# Mutating a minibinder against nucleoside diphosphate kinase

Target, nucleoside diphosphate kinase: MILEDSSGQRNTSKAELRSKSKMTEQTLFVVKPDGVQRKIVGEIISRFEKRGFNIVKLKMFTFTRSMAEEFYSAHKSKPFFEELVSFITSGRVVAVVIEGNNAIATTRLMIGSTKSFEAAPGTIRGDFGLGISDNIIHASDSKESFDKEVVVLFK

Starting binder: MEIEQNKKELAITVRGEILGLVENGDYSEESVQHVRRILEQLKEGKKEIQFKNVLVKVKKEDYKNVKEVYREAKKVFDMVIEDAAQ

Backbone model:
């Protein structure tokens, strides 16, 4: 039995679907020191603007040690914690908050996956990365991470 | 594709690749071996380092510093791999 259009096959009402289509979500990304040294900050920001995201916050800075320790707090017990801190404090970074529909998931797709292999051409990692694990850019992986990271990066 | 880097840039690039294993949670054989191949080239003091898709040419003034980049990067890599093995 088919009573509904394809968009209504779930229990979601048409009014609810229209409301969700206008919902905005925030996320952030950080161009790390190795990304900044490659001189691709402008290109990265341009891609998100061209994809229709609004830039909400934009800051270039060098992490203090205290900020870096807070940012990497989930790794505090790891033997390489100091190396993470040393790396992120080693040069200027650019942190950006953007907003738009499905911002978290879409940003991560645009950056490119590191897990299933070579990032695809057209993604940031695929176009500008040096290899499989490319660490030139961070993006929040969830709303919970965004909520914590935005406070650290934009106090 | 080819890019040119001095010592500082090379050190940052190599450390970024190693720490990316941690931040991406990707300890697959392929990803770890990618980093091992980079380290072997640095250990040998090569003046051109092949990353997967990019050849990194070391600036001439830093040819003598490639093995030092190796020694520092190796310390970080060993910490990462040892932790992953636990």
């Amino acid at each position: 039995m088919i009573l509904e259009d394809s968009s209504g096959q779930r229990n979601t009402s048409k009014a609810e679907l229209r409301s969700k289509s206008k919902m905005t979500e925030q996320t952030l990304f950080v161009v790390k020191p190795d990304g900044v040294q490659r001189k691709i900050v402008g290109e990265i920001i341009s891609r998100f603007e061209k994809r229709g995201f609004n830039i909400v916050k934009l800051k270039m800075f060098t992490f203090t040690r205290s900020m870096a320790e807070e940012f990497y707090s989930a790794h505090k017990s790891k033997p390489f914690f100091e190396e993470l801190v040393s790396f992120i404090t080693s040069g200027r970074v650019v942190a950006v908050v953007i907003e738009g529909n499905n911002a978290i998931a879409t940003t991560r797709l645009m950056i490119g996956s590191t897990k299933s292999f070579e990032a695809a051409p057209g993604t940031i990692r695929g176009d500008f990365g040096l290899g499989i694990s490319d660490n030139i850019i961070h993006a929040s992986d969830s709303k919970e991470s965004f909520d914590k990271e935005v406070v650290v990066l934009f106090k | 594709m080819e890019i040119e880097q001095n010592k500082k840039e090379l050190a940052i690039t190599v450390r970024g690749e190693i720490l990316g294993l941690v931040e991406n949670g990707d300890y697959s054989e392929e990803s770890v071996q990618h980093v091992r191949r980079i380290l072997e080239q640095l250990k040998e003091g090569k003046k051109e380092i092949q990353f997967k898709n990019v050849l990194v040419k070391v600036k001439k003034e830093d040819y003598k510093n490639v093995k030092e980049v190796y020694r520092e990067a190796k310390k970080v890599f060993d910490m990462v791999i040892e932790d992953a093995a636990q």

All structures and outcomes here are computed predictions, untested by experiment.

## Mutant 1

Q: In the binder's first helix, Leu19 rests against target Glu83, Leu84 and Phe87. What does Leu19→Phe do?

A: The mutant is predicted to bind better and becomes the parent for further mutations. Phe19 keeps those neighbours and reaches target Phe80, so the larger ring probably fills this mostly hydrophobic patch more completely.

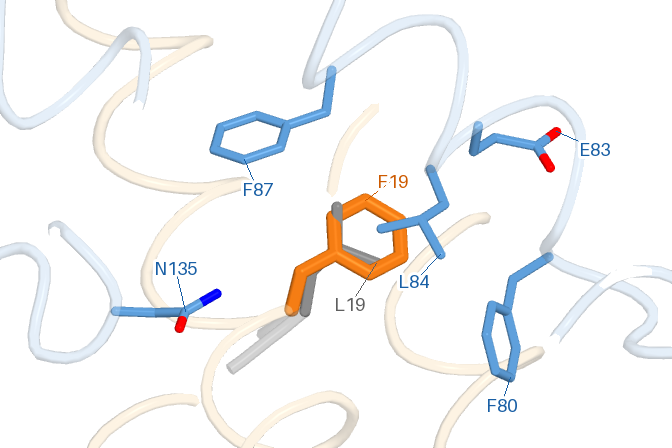
Leu19→Phe beside Phe80, Glu83, Leu84 and Phe87, with the old side chain gray, the new one orange and target residues blue. Dashes in these pictures mark polar contacts in a single prediction; the text goes by what most predictions agree on, which may be fewer bonds.

## Mutant 2

Q: Binder Glu17, in helix 1, hydrogen-bonds to the backbone of target Asp134, near its negative charge. How does Glu17→Gln fare?

A: It is superior by the score and is carried forward. Gln17 hydrogen-bonds to Asp134, and the neutral amide likely helps by removing repulsion between acids.

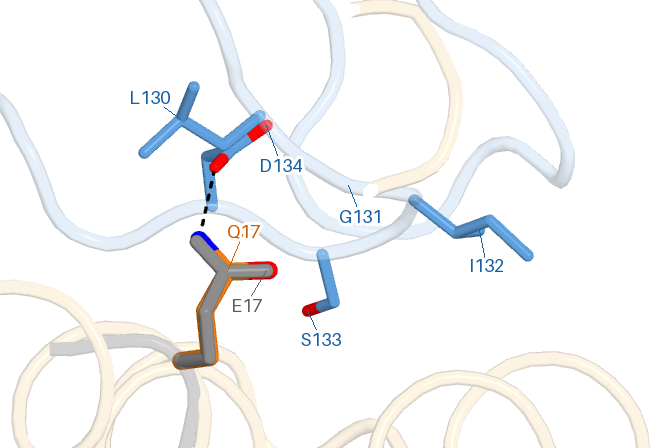
Glu17→Gln with target Gly131, Ser133 and Asp134.

## Mutant 3

Q: Binder Gln5 grazes target Gln37, loop residue Asn53 grazes target Leu130, and Val80 in helix 3 leans on target Phe80. What follows from Gln5→Gly, Asn53→Lys and Val80→Ala?

A: Predicted binding is far worse, so the parent stays. Lys53 hydrogen-bonds to the backbone of target Gly126, but Gly5 makes no lasting contact and Ala80 hardly reaches Phe80. Lost hydrophobic packing is a plausible cause, though the mutations are not separated.

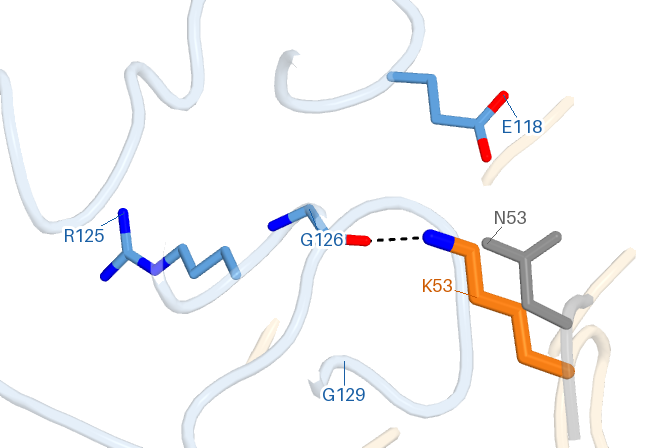
Asn53→Lys with target Arg125, Gly126 and Gly129.

## Mutant 4

Q: Ile12, in binder helix 1, nestles against target Pro33, Asp34, Gln37 and Ser90. What about Ile12→Glu?

A: This mutant is inferior by the score and is dropped. Glu12 hydrogen-bonds to Ser90 but no longer rests on Gln37. Placing an acid beside Asp34 probably costs more than the new bond repays.

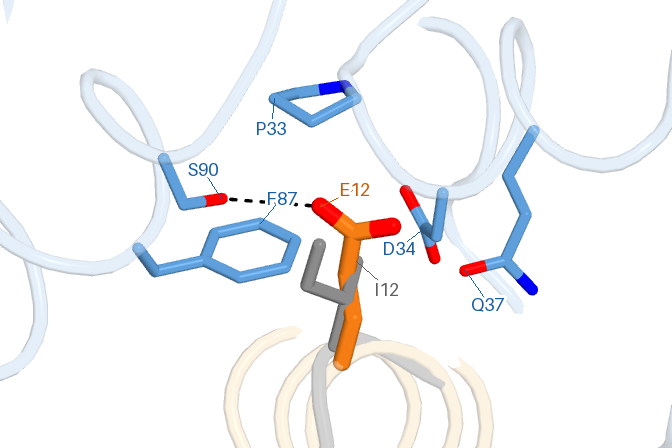
Ile12→Glu with target Pro33, Asp34, Gln37 and Ser90.

## Mutant 5

Q: Binder Val80 contacts target Phe80. What happens with Val80→Ser alone?

A: The mutant is predicted to bind far worse and is discarded. Ser80 still touches the ring, but binder Ile12 loses target Ser90 and binder Lys52 loses target Ile132. A small polar group likely covers Phe80 poorly, which strengthens the suspicion about Ala80 in mutant 3.

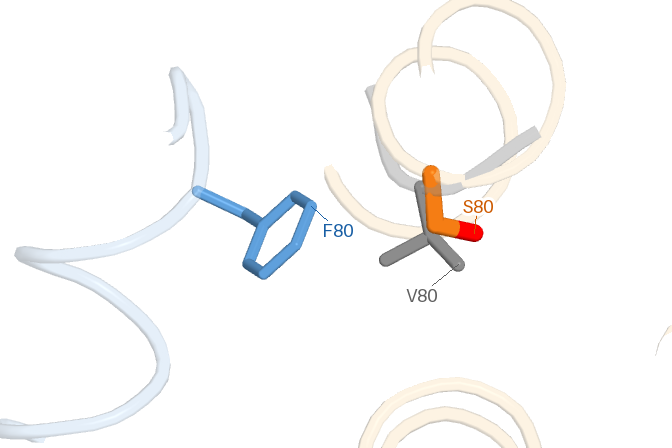
Val80→Ser with target Phe80.

## Mutant 6

Q: Binder Arg15, in helix 1, lies on target Phe87. Loop residue Lys52 touches target Gly131 and Ile132 and shares a backbone hydrogen bond with Leu130, while Ala85 has no stable contact. How do Arg15→Leu, Lys52→Arg and Ala85→Glu compare?

A: The score is about level, and the parent is kept. Leu15 stays on Phe87 and Glu85 stays clear. Arg52 adds a salt bridge to target Glu118 and a hydrogen bond to the Phe117 backbone, without evident net benefit.

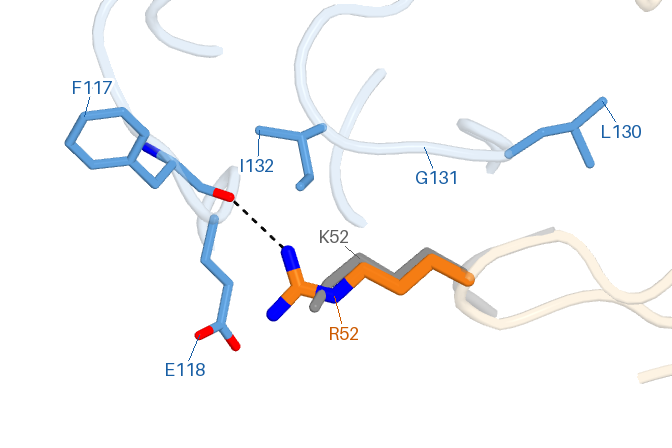
Lys52→Arg with target Phe117, Glu118, Leu130 and Ile132.

## Mutant 7

Q: What does reversing the charge of the binder residue on target Phe87, with Arg15→Glu, do?

A: Predicted binding is essentially unchanged, so Arg15 remains. Glu15 also lies on Phe87, suggesting that this contact relies on the side chain's carbon stem more than its charge.

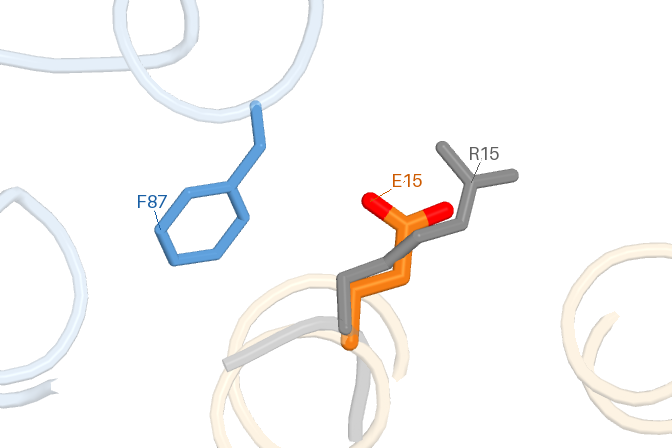
Arg15→Glu with target Phe87.

## Mutant 8

Q: Binder Phe19 covers the target's Phe80–Phe87 patch, and Asn53 brushes target Leu130. Glu23, in helix 1, forms a salt bridge with target Lys32 and hydrogen bonds with Tyr72 and Asn135. What comes of Phe19→Leu, Glu23→Phe and Asn53→Gln?

A: The combination is predicted to bind worse and is set aside. Leu19 loses target Phe80 and Glu83, Phe23 trades polar bonds for packing on Tyr72, Leu84 and Asn135, and Gln53 hydrogen-bonds to the Gly129 backbone. Undoing mutant 1 probably contributes, though the other mutations may too.

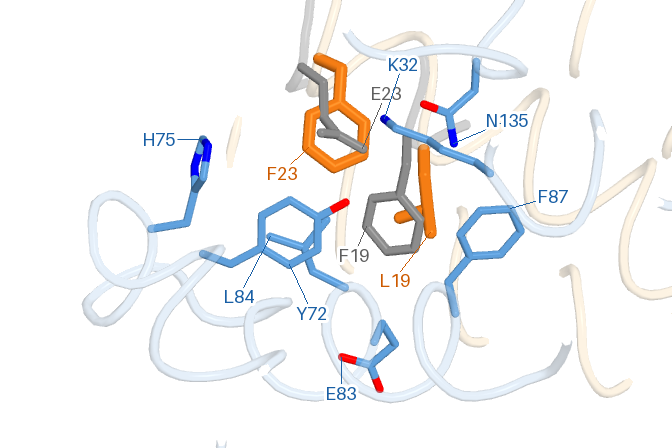
Glu23→Phe and Phe19→Leu with target Lys32, Tyr72, Leu84 and Phe87.

## Mutant 9

Q: Lys64, in binder helix 3, makes no lasting target contact. What is the effect of Lys64→Pro?

A: The score hardly moves, and the parent stands. Pro64 is also off the interface. Proline often disrupts helices, but this position seems to tolerate it.

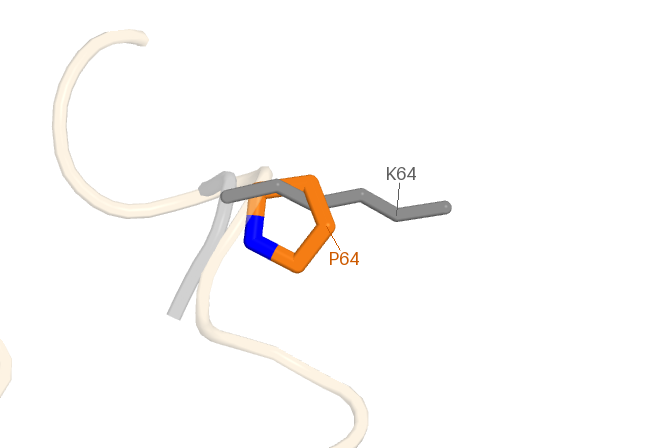
Lys64→Pro, with no target residue near enough to draw.

## Mutant 10

Q: Asp26, in a binder loop, touches target Ser133. How does Asp26→Asn perform?

A: It is predicted to bind about as well and is not retained. Asn26 hydrogen-bonds to target Ser133 and the Ser116 backbone, perhaps merely replacing bonds to water.

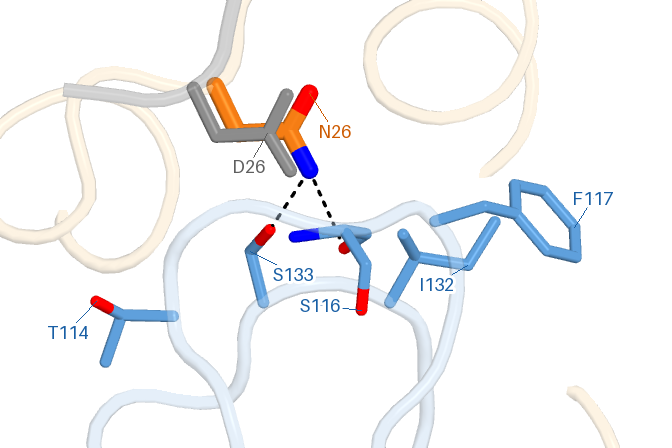
Asp26→Asn with target Ser116 and Ser133.

## Mutant 11

Q: Binder Arg15 lies on target Phe87, while Gly25 in a loop and Lys75 in helix 3 lack stable target contacts. What do Arg15→Met, Gly25→Glu and Lys75→Arg bring?

A: Superior by the score, this mutant becomes the parent. Met15 keeps the Phe87 contact, Glu25 makes none, and Arg75 forms a salt bridge with target Glu83, although binder Glu72 now sits near that acid. Methionine's flexible, nonpolar chain or the bridge could help, but neither is tested alone.

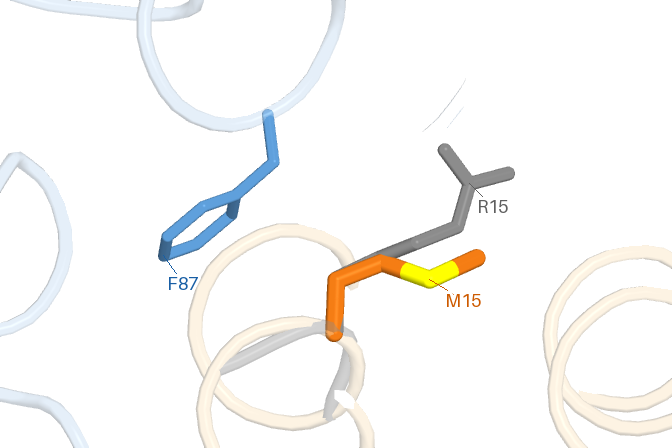
Arg15→Met with target Phe87.

## Mutant 12

Q: Binder Glu9, in helix 1, touches target Gln37 and hydrogen-bonds to it through its own backbone. Val35 in helix 2 is off the interface, and Val80 meets target Phe80. What about Glu9→Gln, Val35→Ile and Val80→Ile?

A: The result is a near tie by the score, leaving the parent in place. Contacts at these positions are unchanged. Isoleucine, branched and hydrophobic like valine, appears acceptable against Phe80.

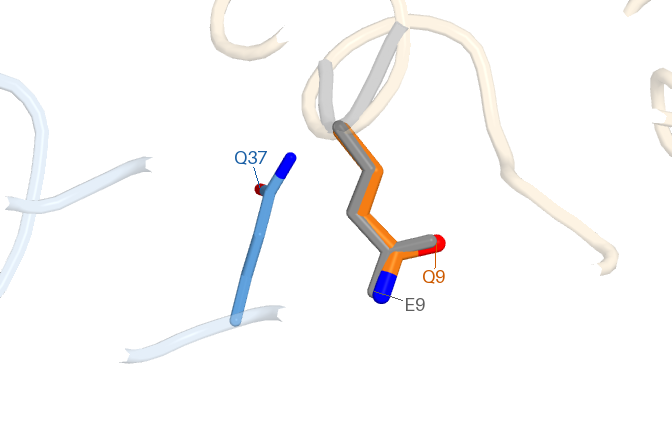
Glu9→Gln with target Gln37.

## Mutant 13

Q: What does Glu9→Ser do where the binder touches and hydrogen-bonds to target Gln37?

A: Predicted binding stays much the same, and Glu9 is kept. Ser9 loses the packing but preserves the backbone hydrogen bond, which probably explains why the side chain matters little.

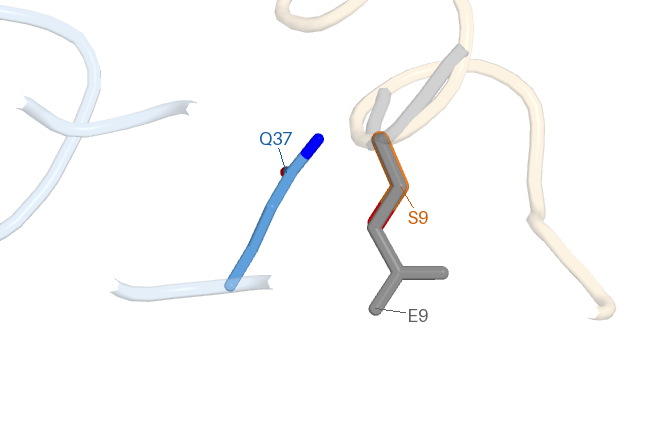
Glu9→Ser with target Gln37.

## Mutant 14

Q: Binder Arg75 forms a salt bridge with target Glu83. How does Arg75→Phe compare?

A: It is roughly equal by the score, so the parent continues. Phe75 only skims Glu83, and binder Glu72 is no longer close to that acid. Either the bridge is worth little or relieved repulsion offsets its loss.

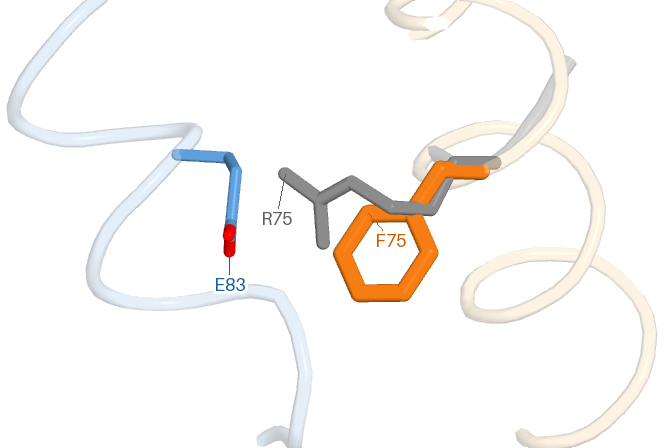
Arg75→Phe with target Glu83.

## Mutant 15

Q: Binder Gln17 hydrogen-bonds to target Asp134 and the Gly131 backbone, while Ala11 and Glu82 have no stable contacts. What results from Ala11→Glu, Gln17→Glu and Glu82→Lys?

A: The mutant is predicted to bind worse and is abandoned. Glu11 and Lys82 stay clear of the target. Glu17 loses both bonds and brings negative charge back beside Asp134, while binder Gly20, Asn24 and Asp26 lose contacts with target Ser133. Given mutant 2, Glu17 is the likeliest cause.

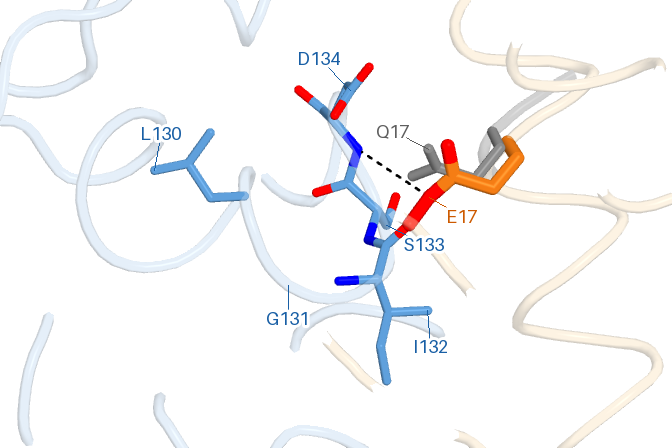
Gln17→Glu with target Gly131, Ser133 and Asp134.

## Mutant 16

Q: Glu30, in binder helix 2, rests on target Phe117 and Ile132. What does Glu30→Lys change?

A: Little changes in predicted binding, and the mutation is not adopted. Lys30 keeps only a glancing contact with Ile132, suggesting that this packing is dispensable.

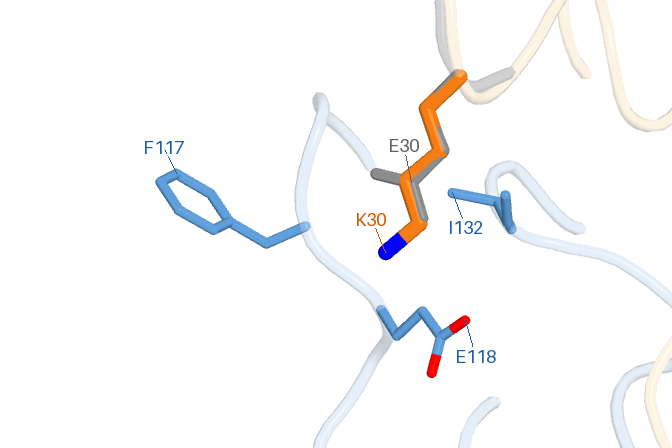
Glu30→Lys with target Phe117, Glu118 and Ile132.

## Mutant 17

Q: Binder Glu23 makes polar bonds to target Lys32, Tyr72 and Asn135. What happens with Glu23→Leu?

A: Mutant and parent are about even by the score, so Glu23 stays. Leu23 lies against target Tyr72, His75 and Leu84, and this packing may offset the lost bonds. Their loss alone therefore seems unlikely to explain mutant 8.

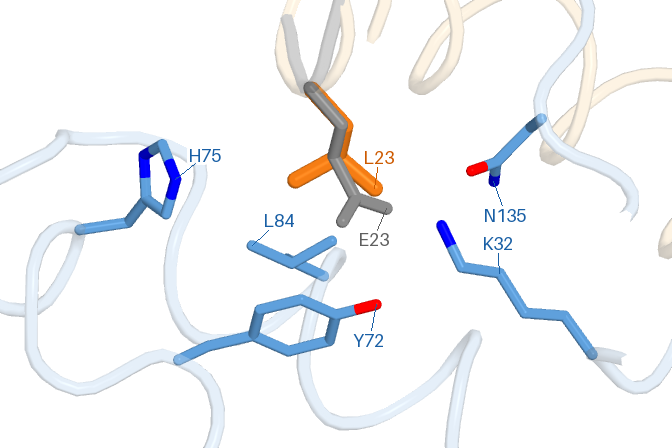
Glu23→Leu with target Lys32, Tyr72, His75, Leu84 and Asn135.

## What this target wants

The best design is mutant 11, carrying Arg15→Met, Glu17→Gln, Leu19→Phe, Gly25→Glu and Lys75→Arg. It is predicted to bind far better than the starting binder, with a confidently modelled interface.

Final binder: MEIEQNKKELAITVMGQIFGLVENEDYSEESVQHVRRILEQLKEGKKEIQFKNVLVKVKKEDYKNVKEVYREAKRVFDMVIEDAAQ

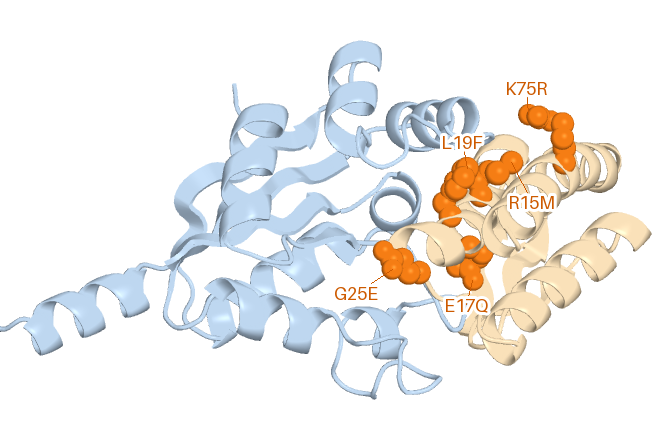
The final complex, with the target pale blue, the binder pale orange and side chains that differ from the start as orange spheres.

The predictions favor hydrophobic cover for the target's Phe80, Leu84 and Phe87, with phenylalanine at binder position 19 and valine, or probably isoleucine, at 80. They also favor isoleucine at binder position 12, against target Pro33 and Gln37, and neutral glutamine at 17, beside target Asp134.

Binder positions 9, 15, 26, 30 and 75 are more permissive, and 23 accepts either glutamate's polar bonds or leucine's packing. Extra hydrogen bonds or salt bridges do not reliably improve predicted binding. The mutations to avoid are those that put acids at binder positions 12 or 17, near the target's aspartates, or shrink the side chains at 19 or 80.